# Tuning a nanobody against a MarR family regulator

The starting design is a 112-residue nanobody (VHH) that sits against the N-terminal region of a MarR family winged helix-turn-helix transcriptional regulator from Phenylobacterium sp. Every structure here is predicted, and the effect of each mutation is inferred from those predictions, not measured.

Target sequence, possibly one domain of the protein: MRARSSLLRALMEFHALHPGVTLHQVIAFLHVAEGEGQAVCDIAAATRFTQSTASRSLRANGPPDSDWAAMPALGLLEAYLAEWDGRSHQIFLSEKGRALCDVLDRIAGEARLLRPPGRRMSRAADAH

Starting nanobody: EVQLVESGGGLVQAGGSLRLSCVASGITLKHNFLAWYRQPPGNERDWVATIGVVGKNYADSVKGRFTVSRDNAKNTLYLQMNSLEPEDTATYYCWDLNNDIWGQGTLVTVSS

Here is the predicted structure of the unmutated complex.
Amino acid sequence: MRARSSLLRALMEFHALHPGVTLHQVIAFLHVAEGEGQAVCDIAAATRFTQSTASRSLRANGPPDSDWAAMPALGLLEAYLAEWDGRSHQIFLSEKGRALCDVLDRIAGEARLLRPPGRRMSRAADAH
Amino acid sequence: EVQLVESGGGLVQAGGSLRLSCVASGITLKHNFLAWYRQPPGNERDWVATIGVVGKNYADSVKGRFTVSRDNAKNTLYLQMNSLEPEDTATYYCWDLNNDIWGQGTLVTVSS
């Protein structure tokens, strides 16, 4: 039995949502998780993505049945039109997005290394 | 001891349904990345379905017919198999990625 690293487990959670998930989509989601209510231009500035890449990456996290969302529509983010202009989208975590953040925080808190410090085969030598 | 034990396999006619169970002991499945695989007679083990804490995914051959789920209170992973076809005949295994352990398998035979 082999313990899996925190980073591998975190990435596999995204892969379980959709095997074609991209790094842009993951990064965009994580930036919203750190600061909900941002507009697309704010996310583009924070990620250093172009505005079109930020927009597509955010919409790819959108709800499957939403006019705003784009494929694969992971359902992790929601967009709300700003009341003052009815055109600007503010981006928030969905319930599913919050649940994923909780999982990722728990995984990260376990801090299991990519390269474990090594196993002492000499201590297990008499187990053979 | 950490174990995964599959059950629910058996003989079923084409078009029928079965629900497989995978019960864990020694670990809690609630936070784990889990999967179902199957091994048809004389063939290699093929991926069937994956369930993470938030997401699910399926092999194209079973989409719309099979549903993976978990019941955290019972520490159990399920595979609901509907509209079974003879090509679904295989030994079905559950897998826990977090601990890298496999069950011993449960045989499903789908007759024409």

Residues are numbered sequentially along each chain, not by an antibody scheme. The nanobody's CDR3 lies along the target's N-terminal tail, where its D100 forms salt bridges with target R2 and R4. In CDR1, F33 rests on M12 and A16 of the target helix that follows, and H31 reaches R106 in a later helix. CDR2 spans both helices, from target E13 and A16 across to A99, L100 and V103.

Each trial mutates the best design so far and is compared with it. Mutated positions always belong to the nanobody.

## Trial 1: G52V and N57Y

Both mutations are in CDR2, where G52 grazes target E13 and A16, and N57 rests on target P19.

The pair is expected to reduce affinity sharply, so the starting design stays. The variant cannot be placed on the target with confidence, leaving no contacts to interpret. A branched valine may not fit where glycine was, but the tyrosine could also be responsible.

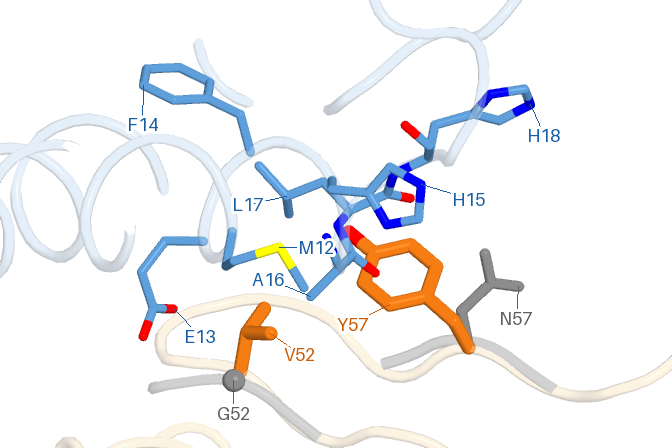
G52V and N57Y laid onto the starting pose near target M12 through H18, with old side chains in gray, new ones in orange and target residues in blue. Here and below, any dashes link polar atoms that lie close in one sampled model; the text follows the consensus of the predictions, so the two can differ.

## Trial 2: K56Y

K56, in CDR2, forms a backbone-to-backbone hydrogen bond with target A16.

Tyrosine is expected to make little difference and is not kept. It only brushes target A16 and L17, and the hydrogen bond disappears. Apparently neither that bond nor the lysine side chain is essential here.

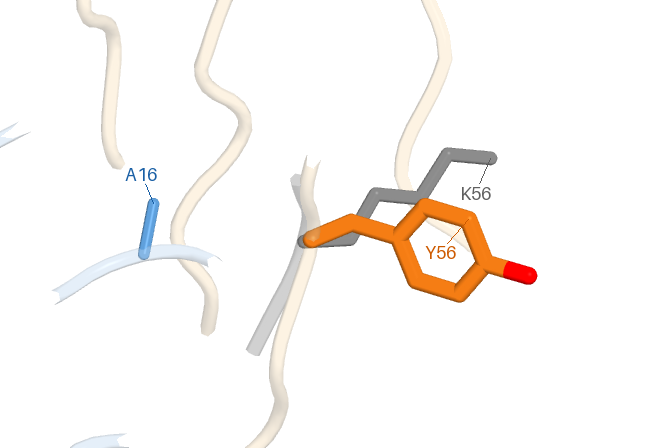
K56Y beside target A16.

## Trial 3: N57H and N98D

N57 lies against target P19. N98, in CDR3, touches target R9 and pairs its backbone with that of R4.

Together these mutations are expected to enhance affinity, and both are carried forward. D98 gives up the backbone bond but forms a salt bridge with R9, while H57 settles against target H15 and A16 and hydrogen-bonds to the A16 backbone. The nanobody's H31 and F33 also pick up contacts with R9. An acid suits this arginine-rich stretch, though either mutation could account for the gain.

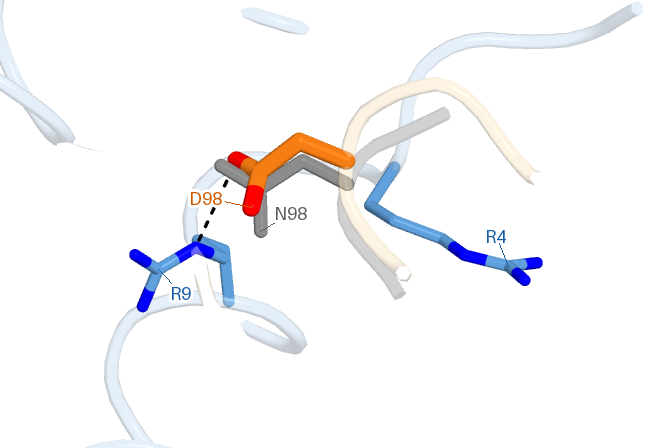
N98D with target R4 and R9.

## Trial 4: V54L and H57Q

In CDR2, V54 sits on target K96, A99 and L100. H57 touches target H15 and A16, with a hydrogen bond to the latter's backbone.

The combination is expected to help and becomes the best design so far. L54 covers A99 and L100 but no longer K96. Q57 retains the A16 bond and packs against A16 and P19. Elsewhere, the nanobody's D100 loses its salt bridge to target R4. Leucine may fill the nonpolar patch more fully, and a flexible glutamine may suit the helix end, but their contributions cannot be separated.

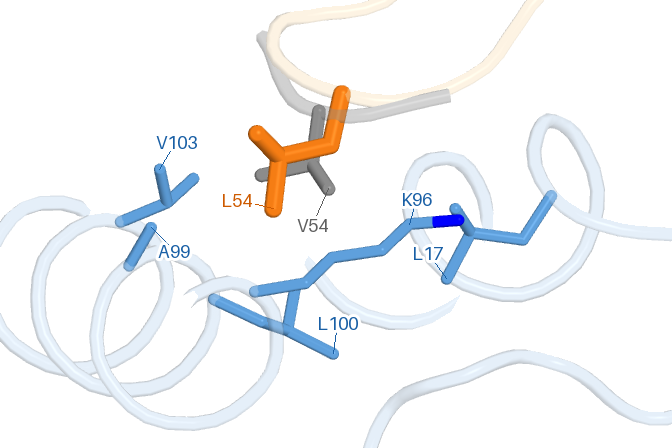
V54L among target L17, K96, A99, L100 and V103.

## Trial 5: V53L and Q57N

V53, in CDR2, nestles against target E13 and V103 and hydrogen-bonds to E13 through its backbone. Q57 contacts target A16 and P19.

These changes are expected to hurt, and both are dropped. L53 makes the same contacts as valine, N57 hydrogen-bonds to the backbone of target H15 and A16, and the nanobody's D100 even regains its salt bridge with R4. The contacts do not explain the decline.

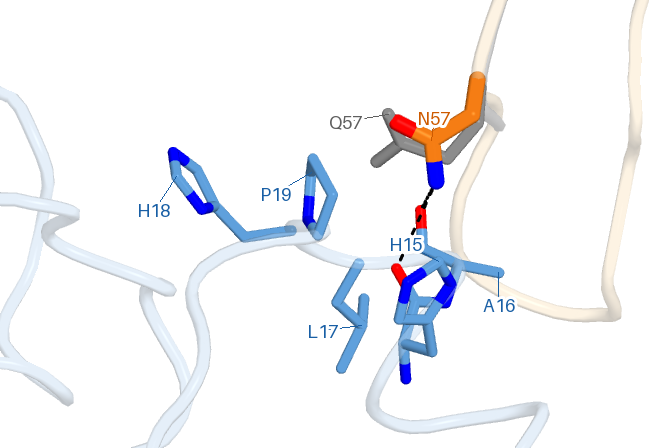
Q57N alongside target H15 through P19.

## Trial 6: V53H and K56F

Two CDR2 positions become aromatic: V53, which touches target E13 and V103, and K56, whose backbone bonds to target A16.

A large reduction in affinity is expected, so neither is adopted. Both backbone bonds survive, but H53 no longer packs against E13, and the nanobody's H31 and F33 lose their hold on target R9. Since position 56 tolerated tyrosine, the histidine is the likelier culprit, perhaps because its ring is too bulky between the helices.

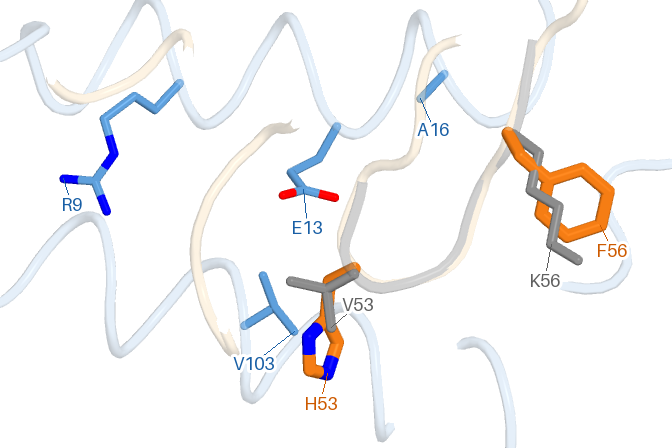
V53H and K56F with target R9, E13, A16 and V103.

## Trial 7: F33M

F33, in CDR1, lies across target R9, M12 and A16, along one face of the helix.

Methionine is expected to enhance affinity, and it joins the best design so far. It keeps R9 and M12 and trades A16 for E13, while the nanobody's N99 comes to rest on target M1. This lone mutation can take the credit. A flexible nonpolar chain probably follows the helix surface more closely than a rigid ring does.

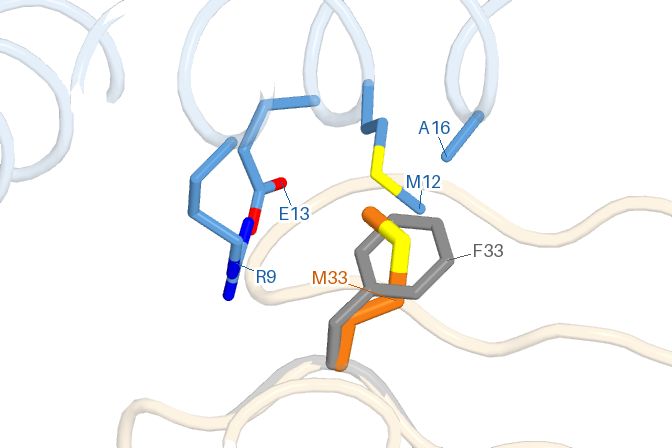
F33M against target R9, M12, E13 and A16.

## Trial 8: N32D and L97Y

N32, in CDR1, hydrogen-bonds to target R2. L97, in CDR3, now holds target R4 only through a backbone hydrogen bond.

The two are expected to help, and both stay. D32 turns the R2 contact into a salt bridge. Y97 preserves the backbone bond and spreads over target R4, R9 and M12, and the nanobody's Q57 adds a bond to the target L17 backbone. Charge pairing and broader packing are both plausible reasons, as tyrosine rings lie well against arginine and methionine side chains.

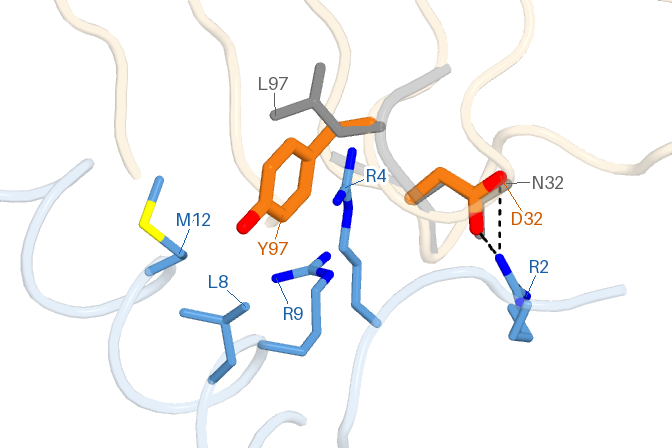
N32D and L97Y with target R2, R4, L8, R9 and M12.

## Trial 9: K56T

K56 still meets target A16 backbone to backbone.

Affinity is expected to stay about level, and lysine remains. Threonine makes the same bond, which fits a position where the side chain does little at the interface.

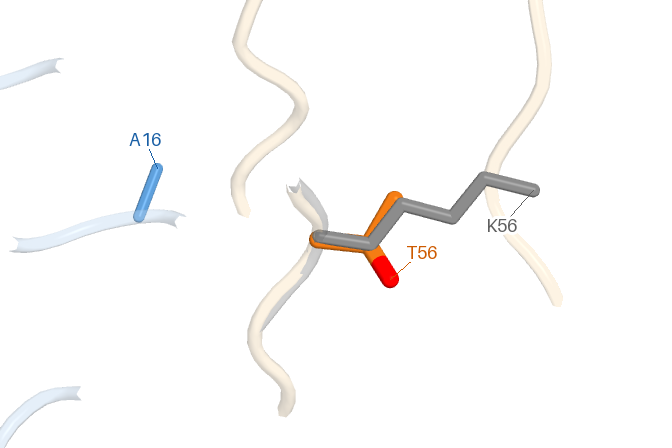
K56T next to target A16.

## Trial 10: G55S

G55, in CDR2, makes only glancing contact with target A16 and L17.

Serine is expected to reduce affinity, so glycine is retained. S55 presses against both residues and hydrogen-bonds to the A16 backbone. However, the nanobody's K56 loses its own bond to A16, and Q57 slips off target P19. Even a small side chain seems to shift this loop, costing more than the new contacts provide.

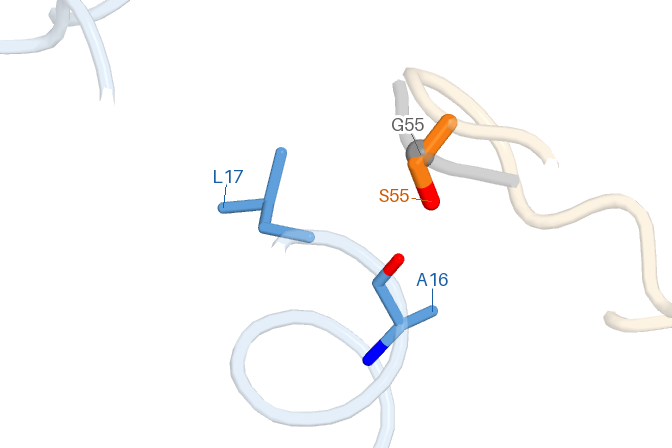
G55S with target A16 and L17.

## Trial 11: W95E

W95, at the base of CDR3, just skims target R4.

This mutation is expected to hurt and is discarded. E95 remains at the fringe of R4 without forming a salt bridge. Meanwhile the nanobody's Y97 loses target R9, and Q57 loses its bond to target L17. The tryptophan may support the binding loops from within the nanobody.

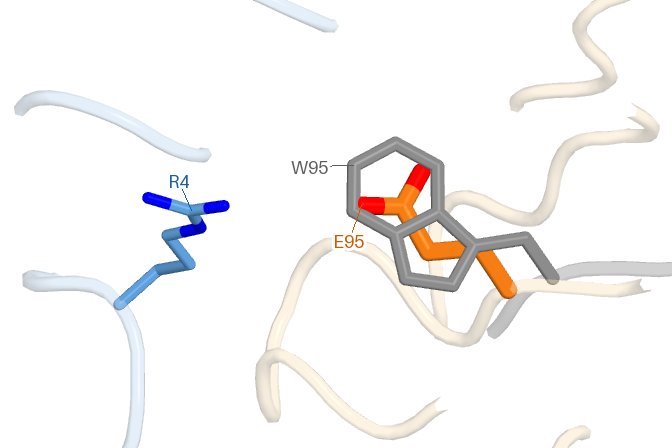
W95E near target R4.

## Trial 12: H31T and G55F

H31 packs against and hydrogen-bonds to target R106, and its backbone bonds to target R9. G55 lightly touches target A16 and L17.

The pair is expected to hurt badly, and the best design so far stands. T31 keeps the R9 bond and the R106 packing but loses the R106 hydrogen bond. F55 lands on A16, and the nanobody's M33 and V53 both come away from target E13. A new bond from N99 to target R112 does not compensate. Given the serine result, crowding at 55 is a reasonable suspect, though threonine may contribute.

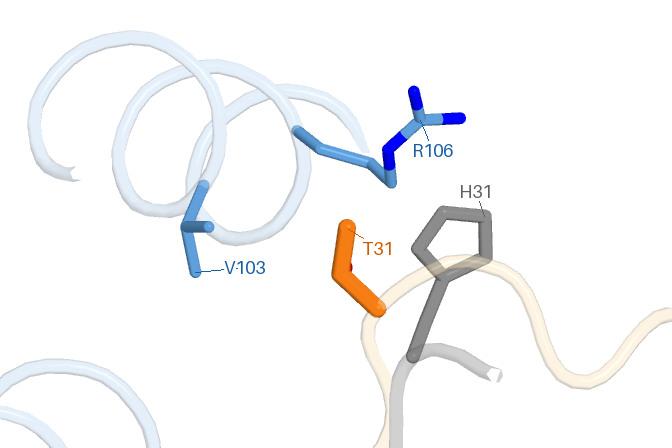
H31T with target V103 and R106.

## Trial 13: D32E

D32 holds a salt bridge with target R2.

The longer acid is expected to have little effect, so aspartate stays. E32 loses the bridge and merely brushes target R9. That suggests the bridge is dispensable, and hints that Y97 mattered more in trial 8.

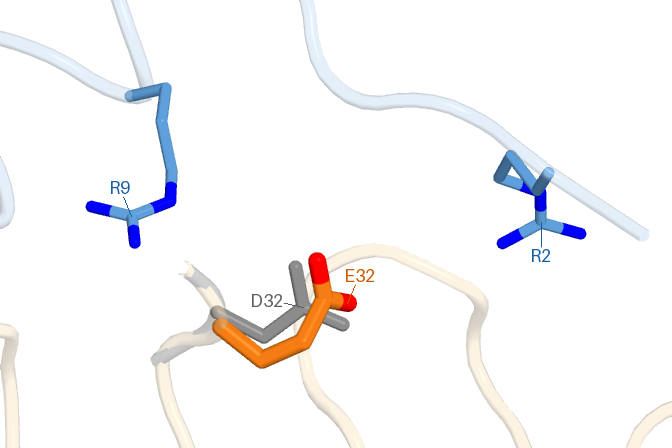
D32E with target R2 and R9.

## Trial 14: N99D

N99, in CDR3, is now in only faint contact with target M1, R2 and A3.

No real change in affinity is expected, and the mutation is not carried forward. D99 does form a salt bridge with R2. That arginine already has acidic partners and sits on a probably mobile tail, so another may add little.

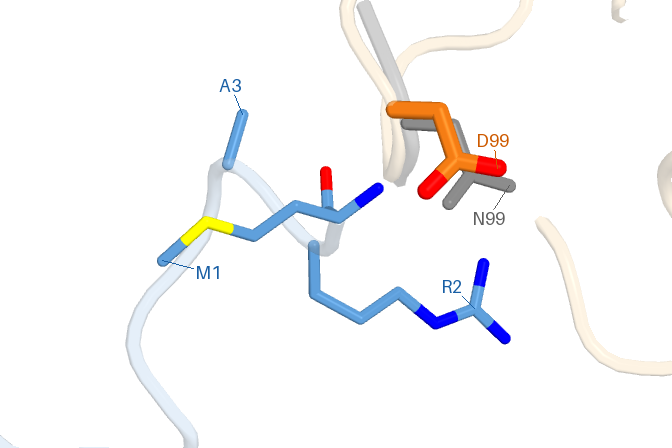
N99D beside target M1, R2 and A3.

## Trial 15: G52Q

G52 sits close to target E13 and A16 while hardly touching either.

Glutamine is expected to reduce affinity greatly, and glycine stays. Q52 hydrogen-bonds to the E13 side chain and the backbone of E13 and L17, and packs on A16. Yet the nanobody's V53 loses both its bond and its packing with E13, and K56 loses its bond to A16. The new side chain appears to wedge CDR2 away from the helix.

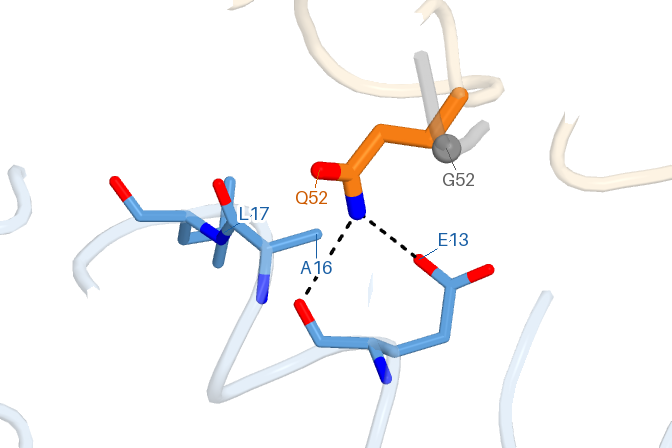
G52Q with target E13, A16 and L17.

## Trial 16: H31Y and V53S

H31 engages target R9 and R106, while V53 engages target E13 and V103.

Together the mutations are expected to be roughly neutral, and neither is kept. Y31 still packs on R106 and bonds to both arginines through its backbone. S53 keeps the backbone bond to E13 and the V103 contact, replacing packing on E13 with another hydrogen bond. Both look like workable substitutes, although opposing effects could be cancelling.

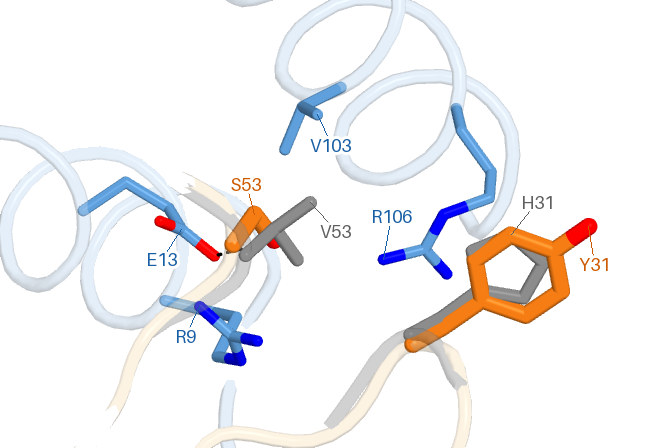
H31Y and V53S with target R9, E13, V103 and R106.

## Trial 17: G52S and D100S

G52 borders target E13 and A16. D100, in CDR3, by now only grazes target A3 and R4.

This pair is expected to hurt severely and is set aside. The prediction yields no reliable binding position. Every variant that replaces G52 has fared very poorly, which points toward that mutation, but removing an acid near the basic tail may also matter.

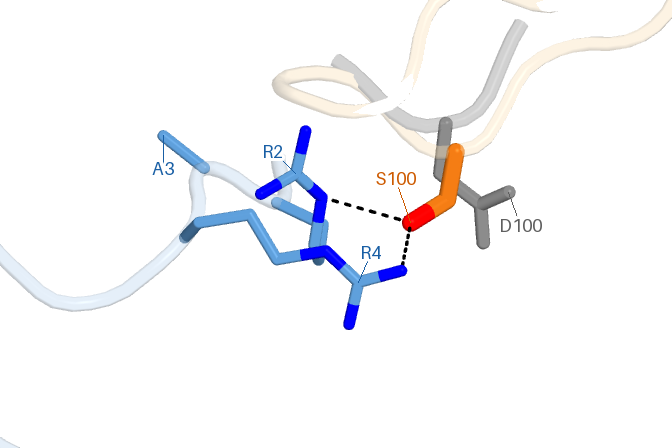
D100S near target R2, A3 and R4.

## Trial 18: G55A and D100R

G55 lies just off target A16 and L17, and D100 just off target A3 and R4.

Expected affinity falls steeply, so both are rejected. R100 packs against R4, bringing positive charges together. A55 presses on A16 and L17 and, as with serine, the nanobody's K56 loses its A16 bond and Q57 loses target P19. L54 gains contact with target V103, but charge repulsion and a displaced loop probably outweigh it.

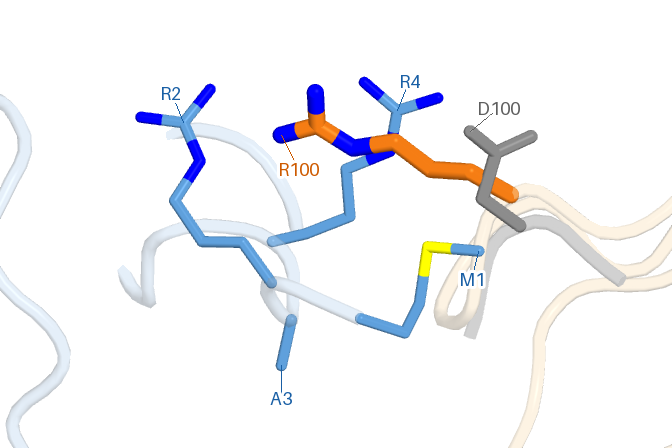
D100R with target M1, R2, A3 and R4.

## The resulting design

The best design overall comes from trial 8 and carries N32D, F33M, V54L, N57Q, L97Y and N98D. Its interface is predicted with confidence, and it is expected to have much higher affinity than the starting design.

Final nanobody: EVQLVESGGGLVQAGGSLRLSCVASGITLKHDMLAWYRQPPGNERDWVATIGVLGKQYADSVKGRFTVSRDNAKNTLYLQMNSLEPEDTATYYCWDYDNDIWGQGTLVTVSS

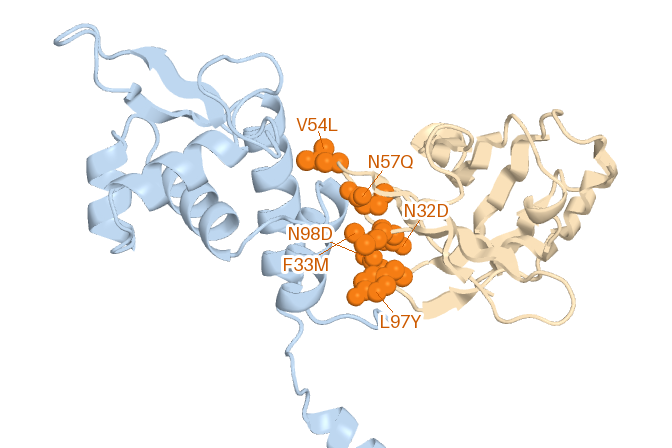
The whole final complex, with the target in pale blue, the nanobody in pale orange and side chains that differ from the start as orange spheres.

## What this target wants from a binder

At the target's basic N-terminus, the predictions favor acids and broad packing. The nanobody's D98 forms salt bridges with target R2 and R9, and Y97 covers R4, R9 and M12. D32 also pairs with R2, though that bridge appears optional, and an extra acid at 99 adds little.

Along the target helices, they favor a flexible methionine at nanobody position 33, against R9, M12 and E13. The favored design also has leucine at 54 on A99 and L100, glutamine at 57 bonding to the A16 and L17 backbone, and a ring such as histidine at 31 against R106. These three choices were only tested alongside other mutations. Position 53 appears to suit a compact side chain between E13 and V103, while 56 tolerates quite different residues.

Above all, the predictions favor keeping glycine at 52 and 55, where CDR2 passes close to the helix, and retaining W95. They argue against replacing those residues and, less directly, against bulk at 53 or a positive charge at 100. A side chain that gains contacts of its own can still lower expected affinity when its neighbors lose theirs.